Target, an HNH domain-containing protein from Eubacteriales: MLKRQRPVRSHHGVVFRTNSANKKRLATDFSHRCGYCDDLDFYAGGYTVYQVEHFAPESKFPDLKYDYDNLIYACPWCNRAKWDKWPSDDPKKNIIGNIGFVDPCTDEYFLHLDRNEDGSIKCLSPLGKYMYDTLHLHLKRHEVIHNIDKLKEAHDRLERNIEEDKEAGKDISVKIATKQLIDDQFFKYYNLLQKLAQEIT

Starting binder, a nanobody (VHH): QVKLEESGGGLVQAGGSLRLSCAASGRIGSNSANGWFRQTPGKERELVAAIFLSIGFEHYADSVKGRFTISRDNAKSTVYLQMNSLKPEDTAVYYCAAIDILEIKYYWGPGTQVTVSS

Folding the sequences together gives this model.
Amino acid sequence: MLKRQRPVRSHHGVVFRTNSANKKRLATDFSHRCGYCDDLDFYAGGYTVYQVEHFAPESKFPDLKYDYDNLIYACPWCNRAKWDKWPSDDPKKNIIGNIGFVDPCTDEYFLHLDRNEDGSIKCLSPLGKYMYDTLHLHLKRHEVIHNIDKLKEAHDRLERNIEEDKEAGKDISVKIATKQLIDDQFFKYYNLLQKLAQEIT
Amino acid sequence: QVKLEESGGGLVQAGGSLRLSCAASGRIGSNSANGWFRQTPGKERELVAAIFLSIGFEHYADSVKGRFTISRDNAKSTVYLQMNSLKPEDTAVYYCAAIDILEIKYYWGPGTQVTVSS
């Protein structure tokens, strides 16, 4: 099970008839994370680079282009990998057998995909396997970004805890050592991400 | 519930070697590290070495780099500290730790004495 908050759409139906207006709201609703891989947009050029993804593809279902319930905030990698793939001729038939896509704004998404202990994405079902393969969720970047995020969160929390303990006159030596471990590990992942960004695969 | 138990401590001559083991029962989270800390009387615990479970990165205190090696046998749920070229200043109680980084929680073993005589 992915340990993140499920994105929740703040609008329903057609409210805005431009991609830019919808994208602004989607970025907030998705906490600046890709709906599929959960990568924070910070690691891939930010808000400007992330895209409005049409769950039921625009090329096949143009009437849903501005339907907010059909919109997802997505990184370019997931958006390009999905492109116009859809298992049927019906925008409401998003799953046929073990082929198709689950809306990441639903609880069902997390029944099919989770993370391993090392932060890599794993499949929980045959449908999860299809999405994993089709959206290229195997990419090492997803594991690395997840770990950087978790280490940054841990660093910030531990820094606050250390300041609180200092003011209370408590011993902080173990926590200072732990913060140094977090910082070391963070930079090892950061360097790996930099290496992956330089490789053409 | 995580329980840790160290073994392998003892008395050794300067320049000698010891291997500490830490057997773990129970499970720690995905963003966890196993570490060895040491403490002398009247001083605070200091980090000696750590290994991260997710990708196996190792960390060493400057005072032990090149002399100590941390490793893990996942099948046995056991962490090892190989201590070579021991010095009298390495004398301490050595504690195995499991560290849940996200929850900032520590699980400690009871400790094992290492004494390095000149």
């Amino acid at each position: 099970m992915l340990k993140r908050q499920r994105p929740v759409r703040s609008h329903h139906g057609v409210v805005f008839r431009t991609n830019s207006a919808n994208k602004k709201r989607l970025a907030t609703d998705f906490s600046h994370r890709c709906g599929y891989c959960d990568d924070l947009d910070f690691y891939a050029g930010g808000y400007t680079v992330y895209q409005v993804e049409h769950f039921a593809p625009e090329s096949k279902f143009p009437d849903l282009k501005y339907d907010y319930d059909n919109l997802i905030y997505a990184c370019p990698w997931c958006n390009r990998a999905k492109w116009d793939k859809w298992p049927s001729d019906d925008p409401k038939k998003n799953i046929i057998g073990n082929i198709g896509f689950v809306d990441p704004c639903t609880d069902e998404y997390f029944l099919h995909l989770d993370r391993n202990e090392d932060g890599s994405i794993k499949c929980l079902s045959p449908l999860g396997k299809y999405m994993y393969d089709t959206l290229h969720l195997h990419l090492k970047r997803h594991e690395v970004i997840h770990n950087i995020d978790k280490l940054k969160e841990a660093h910030d929390r531990l820094e606050r805890n250390i300041e609180e303990d200092k003011e209370a006159g408590k011993d902080i030596s173990v926590k200072i050592a732990t913060k140094q471990l977090i910082d070391d590990q963070f930079f090892k992942y950061y360097n790996l991400l930099q290496k992956l960004a330089q490789e053409i695969t | 519930q995580v329980k840790l138990e160290e073994s392998g401590g003892g008395l050794v001559q300067a320049g000698g070697s010891l291997r500490l083991s830490c057997a773990a029962s129970g499970r720690i989270g995905s963003n966890s590290a196993n570490g060895w800390f040491r403490q002398t009387p009247g001083k605070e615990r200091e980090l000696v070495a750590a290994i991260f479970l997710s990708i196996g990165f190792e960390h060493y205190a400057d005072s032990v780099k090149g002399r100590f090696t941390i490793s893990r046998d996942n099948a046995k749920s056991t962490v090892y500290l190989q201590m070579n070229s021991l010095k009298p200043e390495d004398t301490a109680v050595y504690y195995c730790a499991a560290i849940d980084i996200l929850e900032i929680k520590y699980y400690w073993g009871p400790g094992t004495q290492v004494t390095v005589s000149s």

The site is a largely helical stretch of the target from Asn147 to Leu192, plus a loop carrying Glu117 and Asp118. The binder's CDR1 faces that loop, while CDR2, CDR3 and part of the framework meet the helices. Numbering is sequential along each chain, not by an antibody scheme. All structures and outcomes here are computed rather than measured, and real binding may differ. Each trial makes one substitution in the parent sequence, the best design so far.

## Trial 1: position 27

In CDR1, p.Arg27Lys replaces an arginine that forms a salt bridge with target Glu117. Computed binding is about unchanged, and the parent sequence stays. Lys27 has no steady target contact, which suggests that the bridge contributes little.

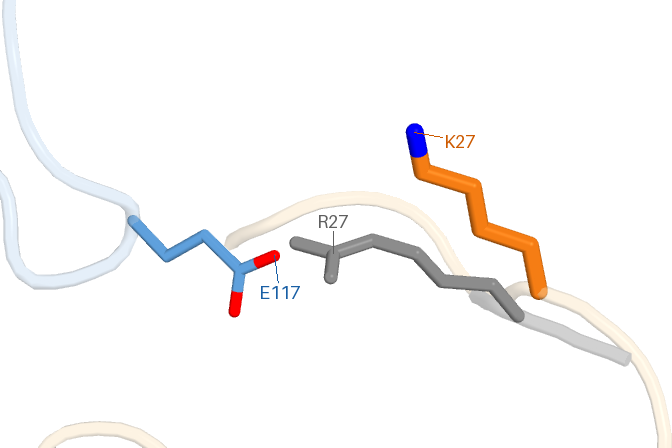
The p.Arg27Lys substitution beside target Glu117, with the old side chain gray, the new one orange and target residues blue. Here and below, any dashes link polar atoms that lie close in one sampled model; the discussion ignores those that don't recur across predictions.

## Trial 2: position 30

The CDR1 substitution p.Ser30Ile changes a serine resting against target Glu117. The modelled interaction gets stronger, and Ile30 is carried forward. It touches both Glu117 and Asp118 and hydrogen-bonds to Glu117 through its backbone, while binder Asn31 gains a bond to the Glu117 backbone. The branched side chain may settle CDR1 against the target loop.

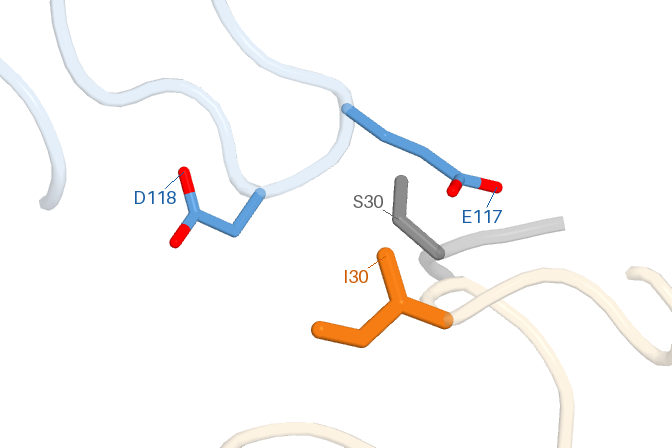
The p.Ser30Ile substitution with target Glu117 and Asp118, the old binder laid onto the new pose.

## Trial 3: position 104

In CDR3, p.Ile104Arg puts a charge where isoleucine meets target Leu158. Computed binding goes down sharply, so Ile104 stays. Arg104 lies against target Asn161 instead, and both CDR1 hydrogen bonds gained earlier disappear. A nonpolar side chain probably suits Leu158 better.

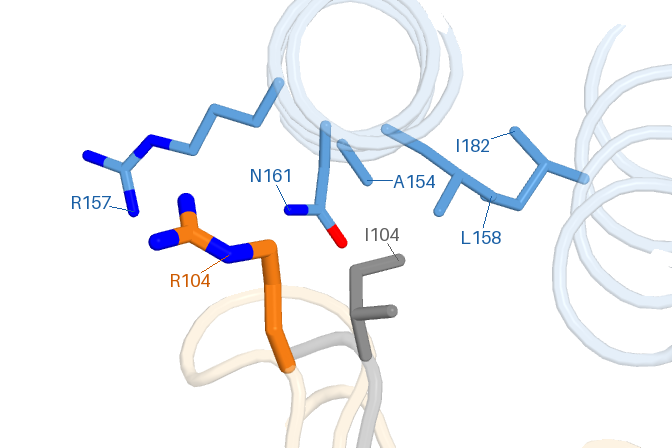
The p.Ile104Arg substitution among target Ala154, Arg157, Leu158, Asn161 and Ile182.

## Trial 4: position 30

With p.Ile30Arg, arginine replaces the isoleucine spanning target Glu117 and Asp118. The variant underperforms in silico and is dropped. Arg30 keeps the Glu117 contacts but, like serine, misses Asp118. Fit seems to matter more here than complementing the loop's negative charge.

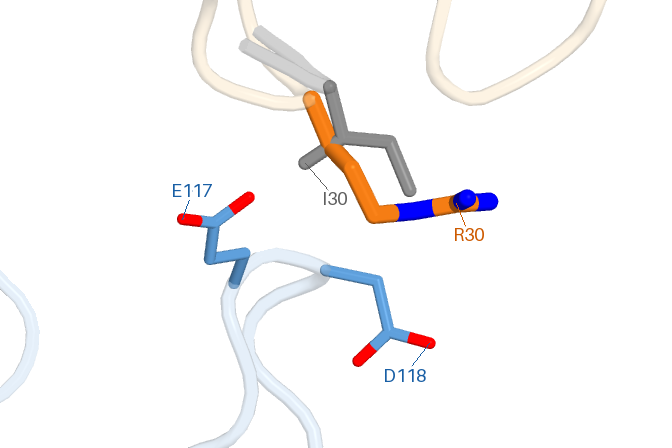
The p.Ile30Arg substitution beside target Glu117 and Asp118.

## Trial 5: position 31

Next, p.Asn31Arg lengthens the CDR1 residue that hydrogen-bonds to the backbone of target Glu117. Predicted binding holds level, and Asn31 stays. Arg31 preserves that bond, touches target Asp118 and bonds to target Asn147. These gains may be offset by the loss of hydrogen bonds from binder Ile30 and Ser54.

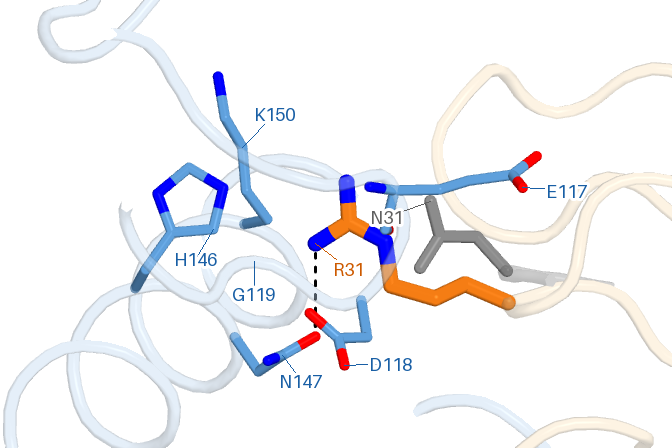
The p.Asn31Arg substitution with target residues including Glu117, Asp118 and Asn147.

## Trial 6: position 101

The CDR3 substitution p.Ile101Ser shortens a side chain nestled among target Leu151, Ile182 and Gln185. The result is a far poorer predicted binder and is discarded. Ser101 offers only a hydrogen bond to Gln185, which apparently cannot replace burial against the two hydrophobic residues.

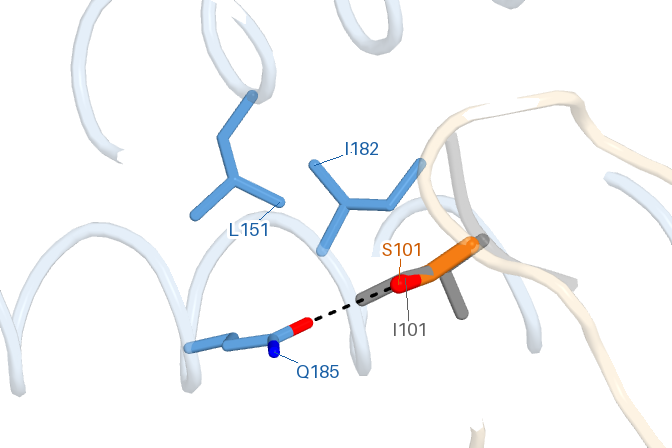
The p.Ile101Ser substitution among target Leu151, Ile182 and Gln185.

## Trial 7: position 99

In p.Ile99Leu, the branch point moves in a CDR3 side chain that grazes target Thr178 and Leu181. The modelled interaction gets weaker, so Ile99 remains. Leu99 brushes only Thr178, and binder Phe37 and His59 lose contact with target Ala177 and Gln180, respectively. Isoleucine's shape may support the surrounding interface.

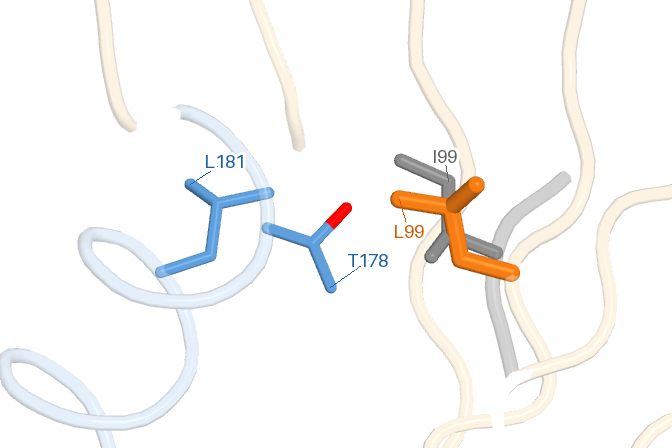
The p.Ile99Leu substitution near target Thr178 and Leu181.

## Trial 8: position 103

Also in CDR3, p.Glu103Leu removes a charge in glancing contact with target Arg157. Computed binding is much the same, and the parent sequence stands. Leu103 makes equally little contact, so this side chain probably matters little in this setting.

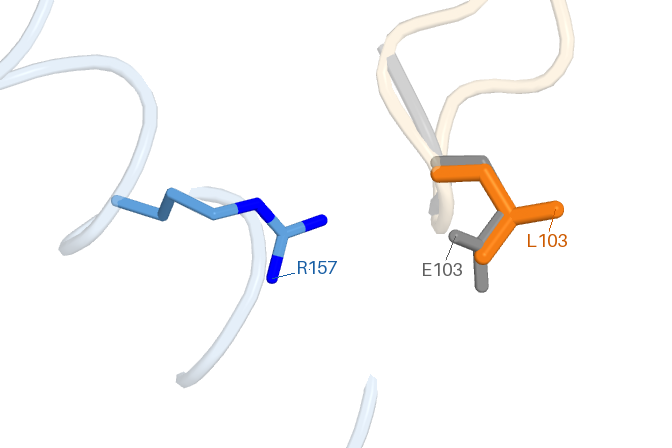
The p.Glu103Leu substitution near target Arg157.

## Trial 9: position 57

In CDR2, p.Phe57Arg replaces a ring lying against target Asp184 and Lys188. The two designs perform alike in silico, and Phe57 is retained. Arg57 still touches Lys188 and hydrogen-bonds to the Asp184 backbone, plausibly an even trade of packing for a polar contact.

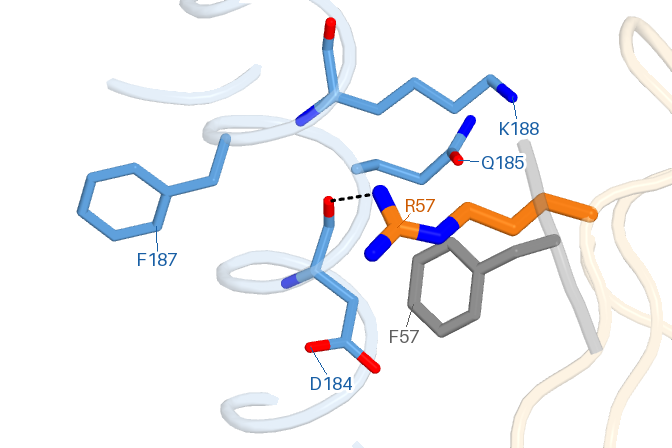
The p.Phe57Arg substitution with target Asp184, Gln185, Phe187 and Lys188.

## Trial 10: position 50

The substitution p.Ala50Leu enlarges a CDR2 residue that touches target Leu181. It is computed to be highly unfavorable and is not kept. The variant cannot be placed reliably, so its contacts are unknown. There may simply be too little room for leucine opposite Leu181.

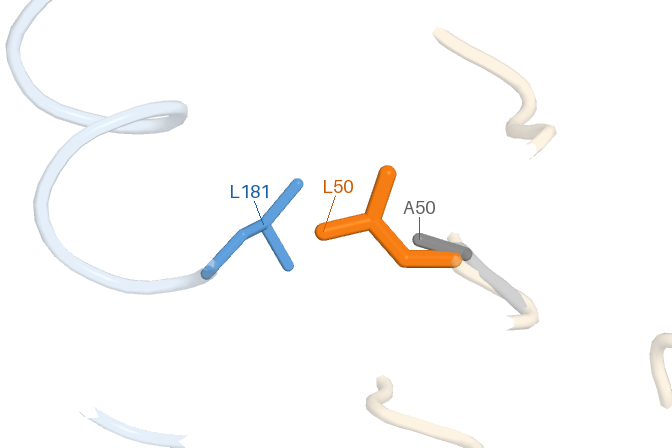
The p.Ala50Leu substitution beside target Leu181, the variant laid onto the earlier design's pose.

## Trial 11: position 27

With p.Arg27Tyr, an aromatic residue replaces the salt-bridge partner of target Glu117. The modelled interaction is about as strong as before, and Arg27 stays. Tyr27 rests against Glu117 and hydrogen-bonds to it. Together with the lysine result, this suggests a tolerant position.

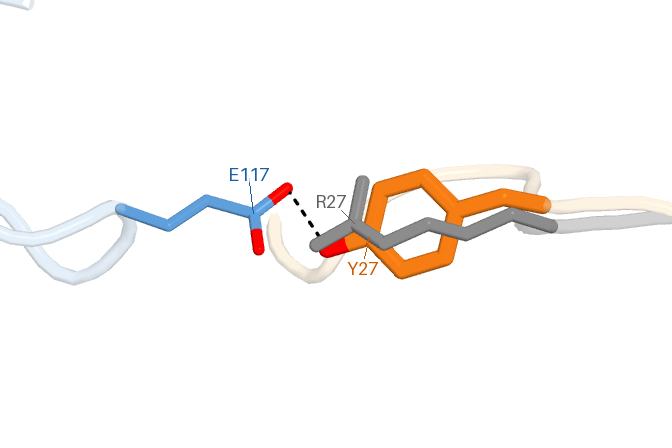
The p.Arg27Tyr substitution beside target Glu117.

## Trial 12: position 99

In p.Ile99Asn, a polar amide replaces the isoleucine lightly touching target Thr178 and Leu181. Computed binding goes down steeply, and the parent sequence is kept. The predicted pose is too uncertain to interpret. Given the leucine result, both shape and hydrophobicity may matter here.

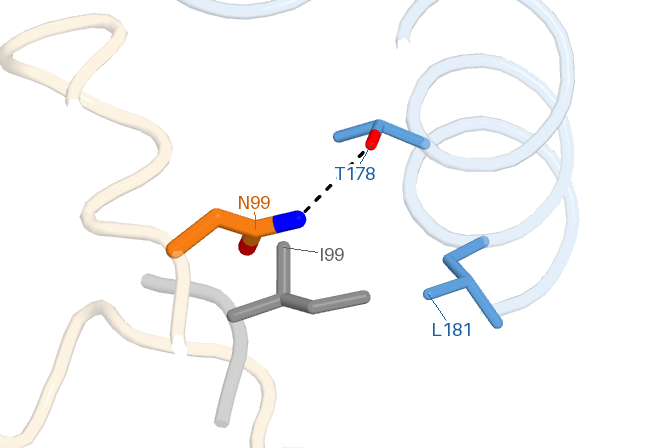
The p.Ile99Asn substitution with target Thr178 and Leu181.

## Trial 13: position 52

The CDR2 substitution p.Phe52Val removes a ring that contacts target Leu181 and Gln185. The variant outperforms in silico and becomes the parent sequence. Val52 touches only Gln185, so the contacts do not explain the gain. Relief of crowding against the helix is one possibility.

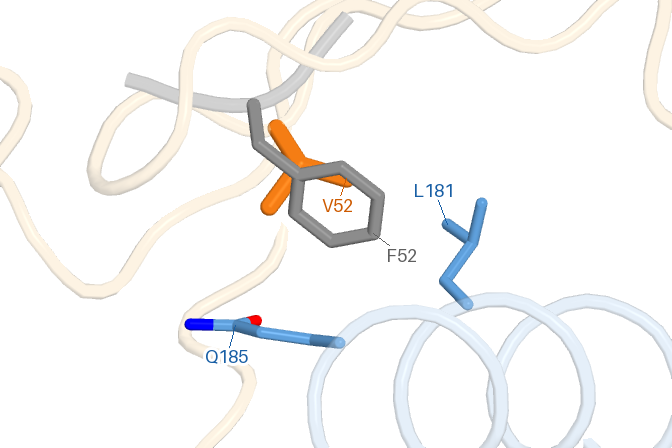
The p.Phe52Val substitution beside target Leu181 and Gln185.

## Trial 14: position 54

Nearby, p.Ser54Thr adds a methyl group to a serine hydrogen-bonded to target Gln185. This gives a poorer predicted binder, so Ser54 stays. Thr54 keeps the bond, while binder Ile30 loses its backbone bond to target Glu117. That loss also occurs in trial 5 without a net penalty, leaving the cause uncertain.

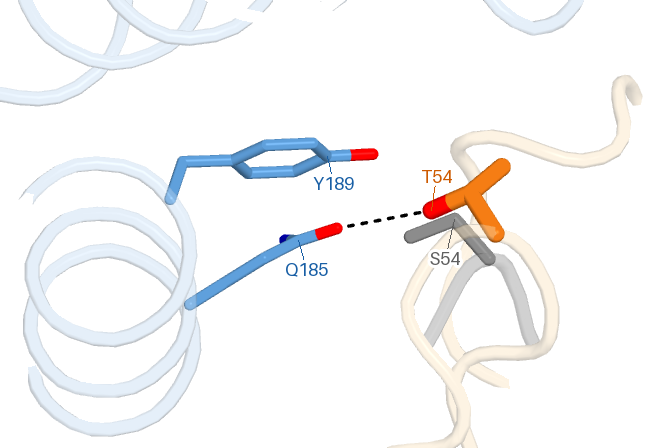
The p.Ser54Thr substitution near target Gln185 and Tyr189.

## Trial 15: position 31

In CDR1, p.Asn31Ala removes the amide that bonds to the backbone of target Glu117. The modelled interaction gets much weaker, and Asn31 is retained. Ala31 makes no lasting contact, and binder Ile30 loses its backbone bond too. Since arginine keeps the position's hydrogen bond and is tolerated, a side-chain donor appears important.

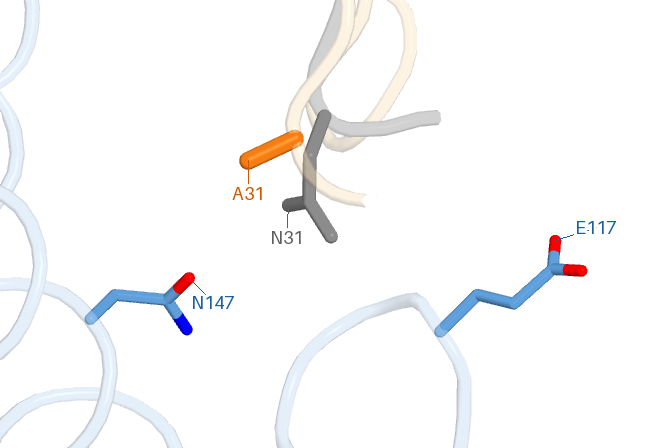
The p.Asn31Ala substitution with target Glu117 and Asn147.

## Trial 16: position 29

The substitution p.Gly29Met adds a side chain where CDR1 just skims target Glu117. It is computed to be strongly unfavorable and is dropped. Met29 finds no stable partner, while binder Phe57 and Ile101 lose contact with target Lys188 and Ile182, respectively. Glycine may allow a loop shape that helps seat the whole binder.

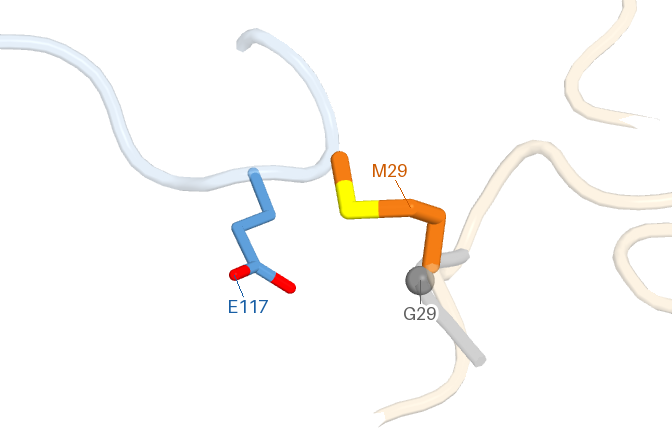
The p.Gly29Met substitution near target Glu117.

## Trial 17: position 102

In CDR3, p.Leu102His changes a residue that touches target Lys150 and Leu151 and bonds through its backbone to target Arg157. Computed binding goes up, and His102 is adopted. It keeps those contacts, while binder Ile101 gains contact with target Leu151 and Gln185, and binder Ile55 adds a backbone hydrogen bond to Gln185. The benefit may therefore come from better seating of other residues.

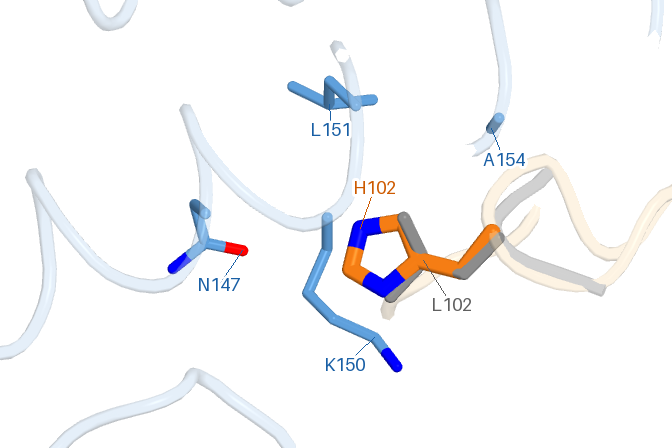
The p.Leu102His substitution among target Asn147, Lys150, Leu151 and Ala154.

## The resulting design

The best design combines p.Ser30Ile, p.Phe52Val and p.Leu102His. It is a far better predicted binder than the starting nanobody, and its interface is modelled with confidence.

Final sequence: QVKLEESGGGLVQAGGSLRLSCAASGRIGINSANGWFRQTPGKERELVAAIVLSIGFEHYADSVKGRFTISRDNAKSTVYLQMNSLKPEDTAVYYCAAIDIHEIKYYWGPGTQVTVSS

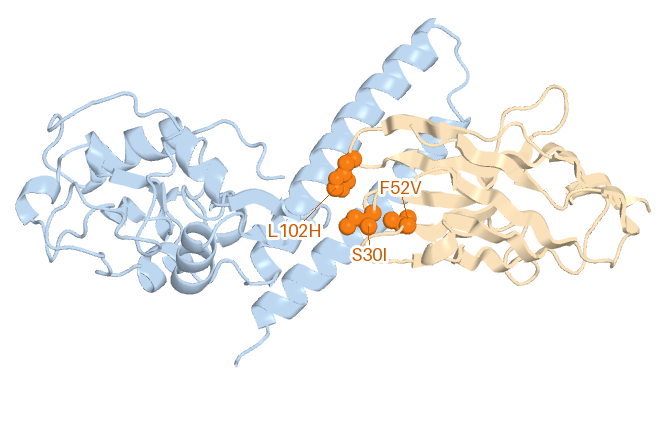
The whole final complex, with the target pale blue, the binder pale orange and side chains that differ from the start as orange spheres.

## What the predictions favor

Along the target helices, the predictions favor hydrophobic binder residues: Ile101 against Leu151 and Ile182, Ile104 against Leu158, and isoleucine at 99 despite its sparse contacts. Histidine is preferred to leucine at 102. Facing target Leu181 and Gln185, CDR2 does best with compact side chains, namely Ala50, Val52 and Ser54. Binder Phe37, Tyr106 and Trp108 cover target Val174, though their importance is untested.

At the target's Glu117 loop, the favored CDR1 has glycine at 29, isoleucine at 30 and a hydrogen-bond donor at 31. Binder positions 27, 57 and 103 tolerate the substitutions tried, and none of the added arginines improves computed binding, even beside acidic residues. The predictions argue most strongly against polar or charged replacements at 99, 101 and 104, added bulk at 29 or 50, and removal of the donor at 31.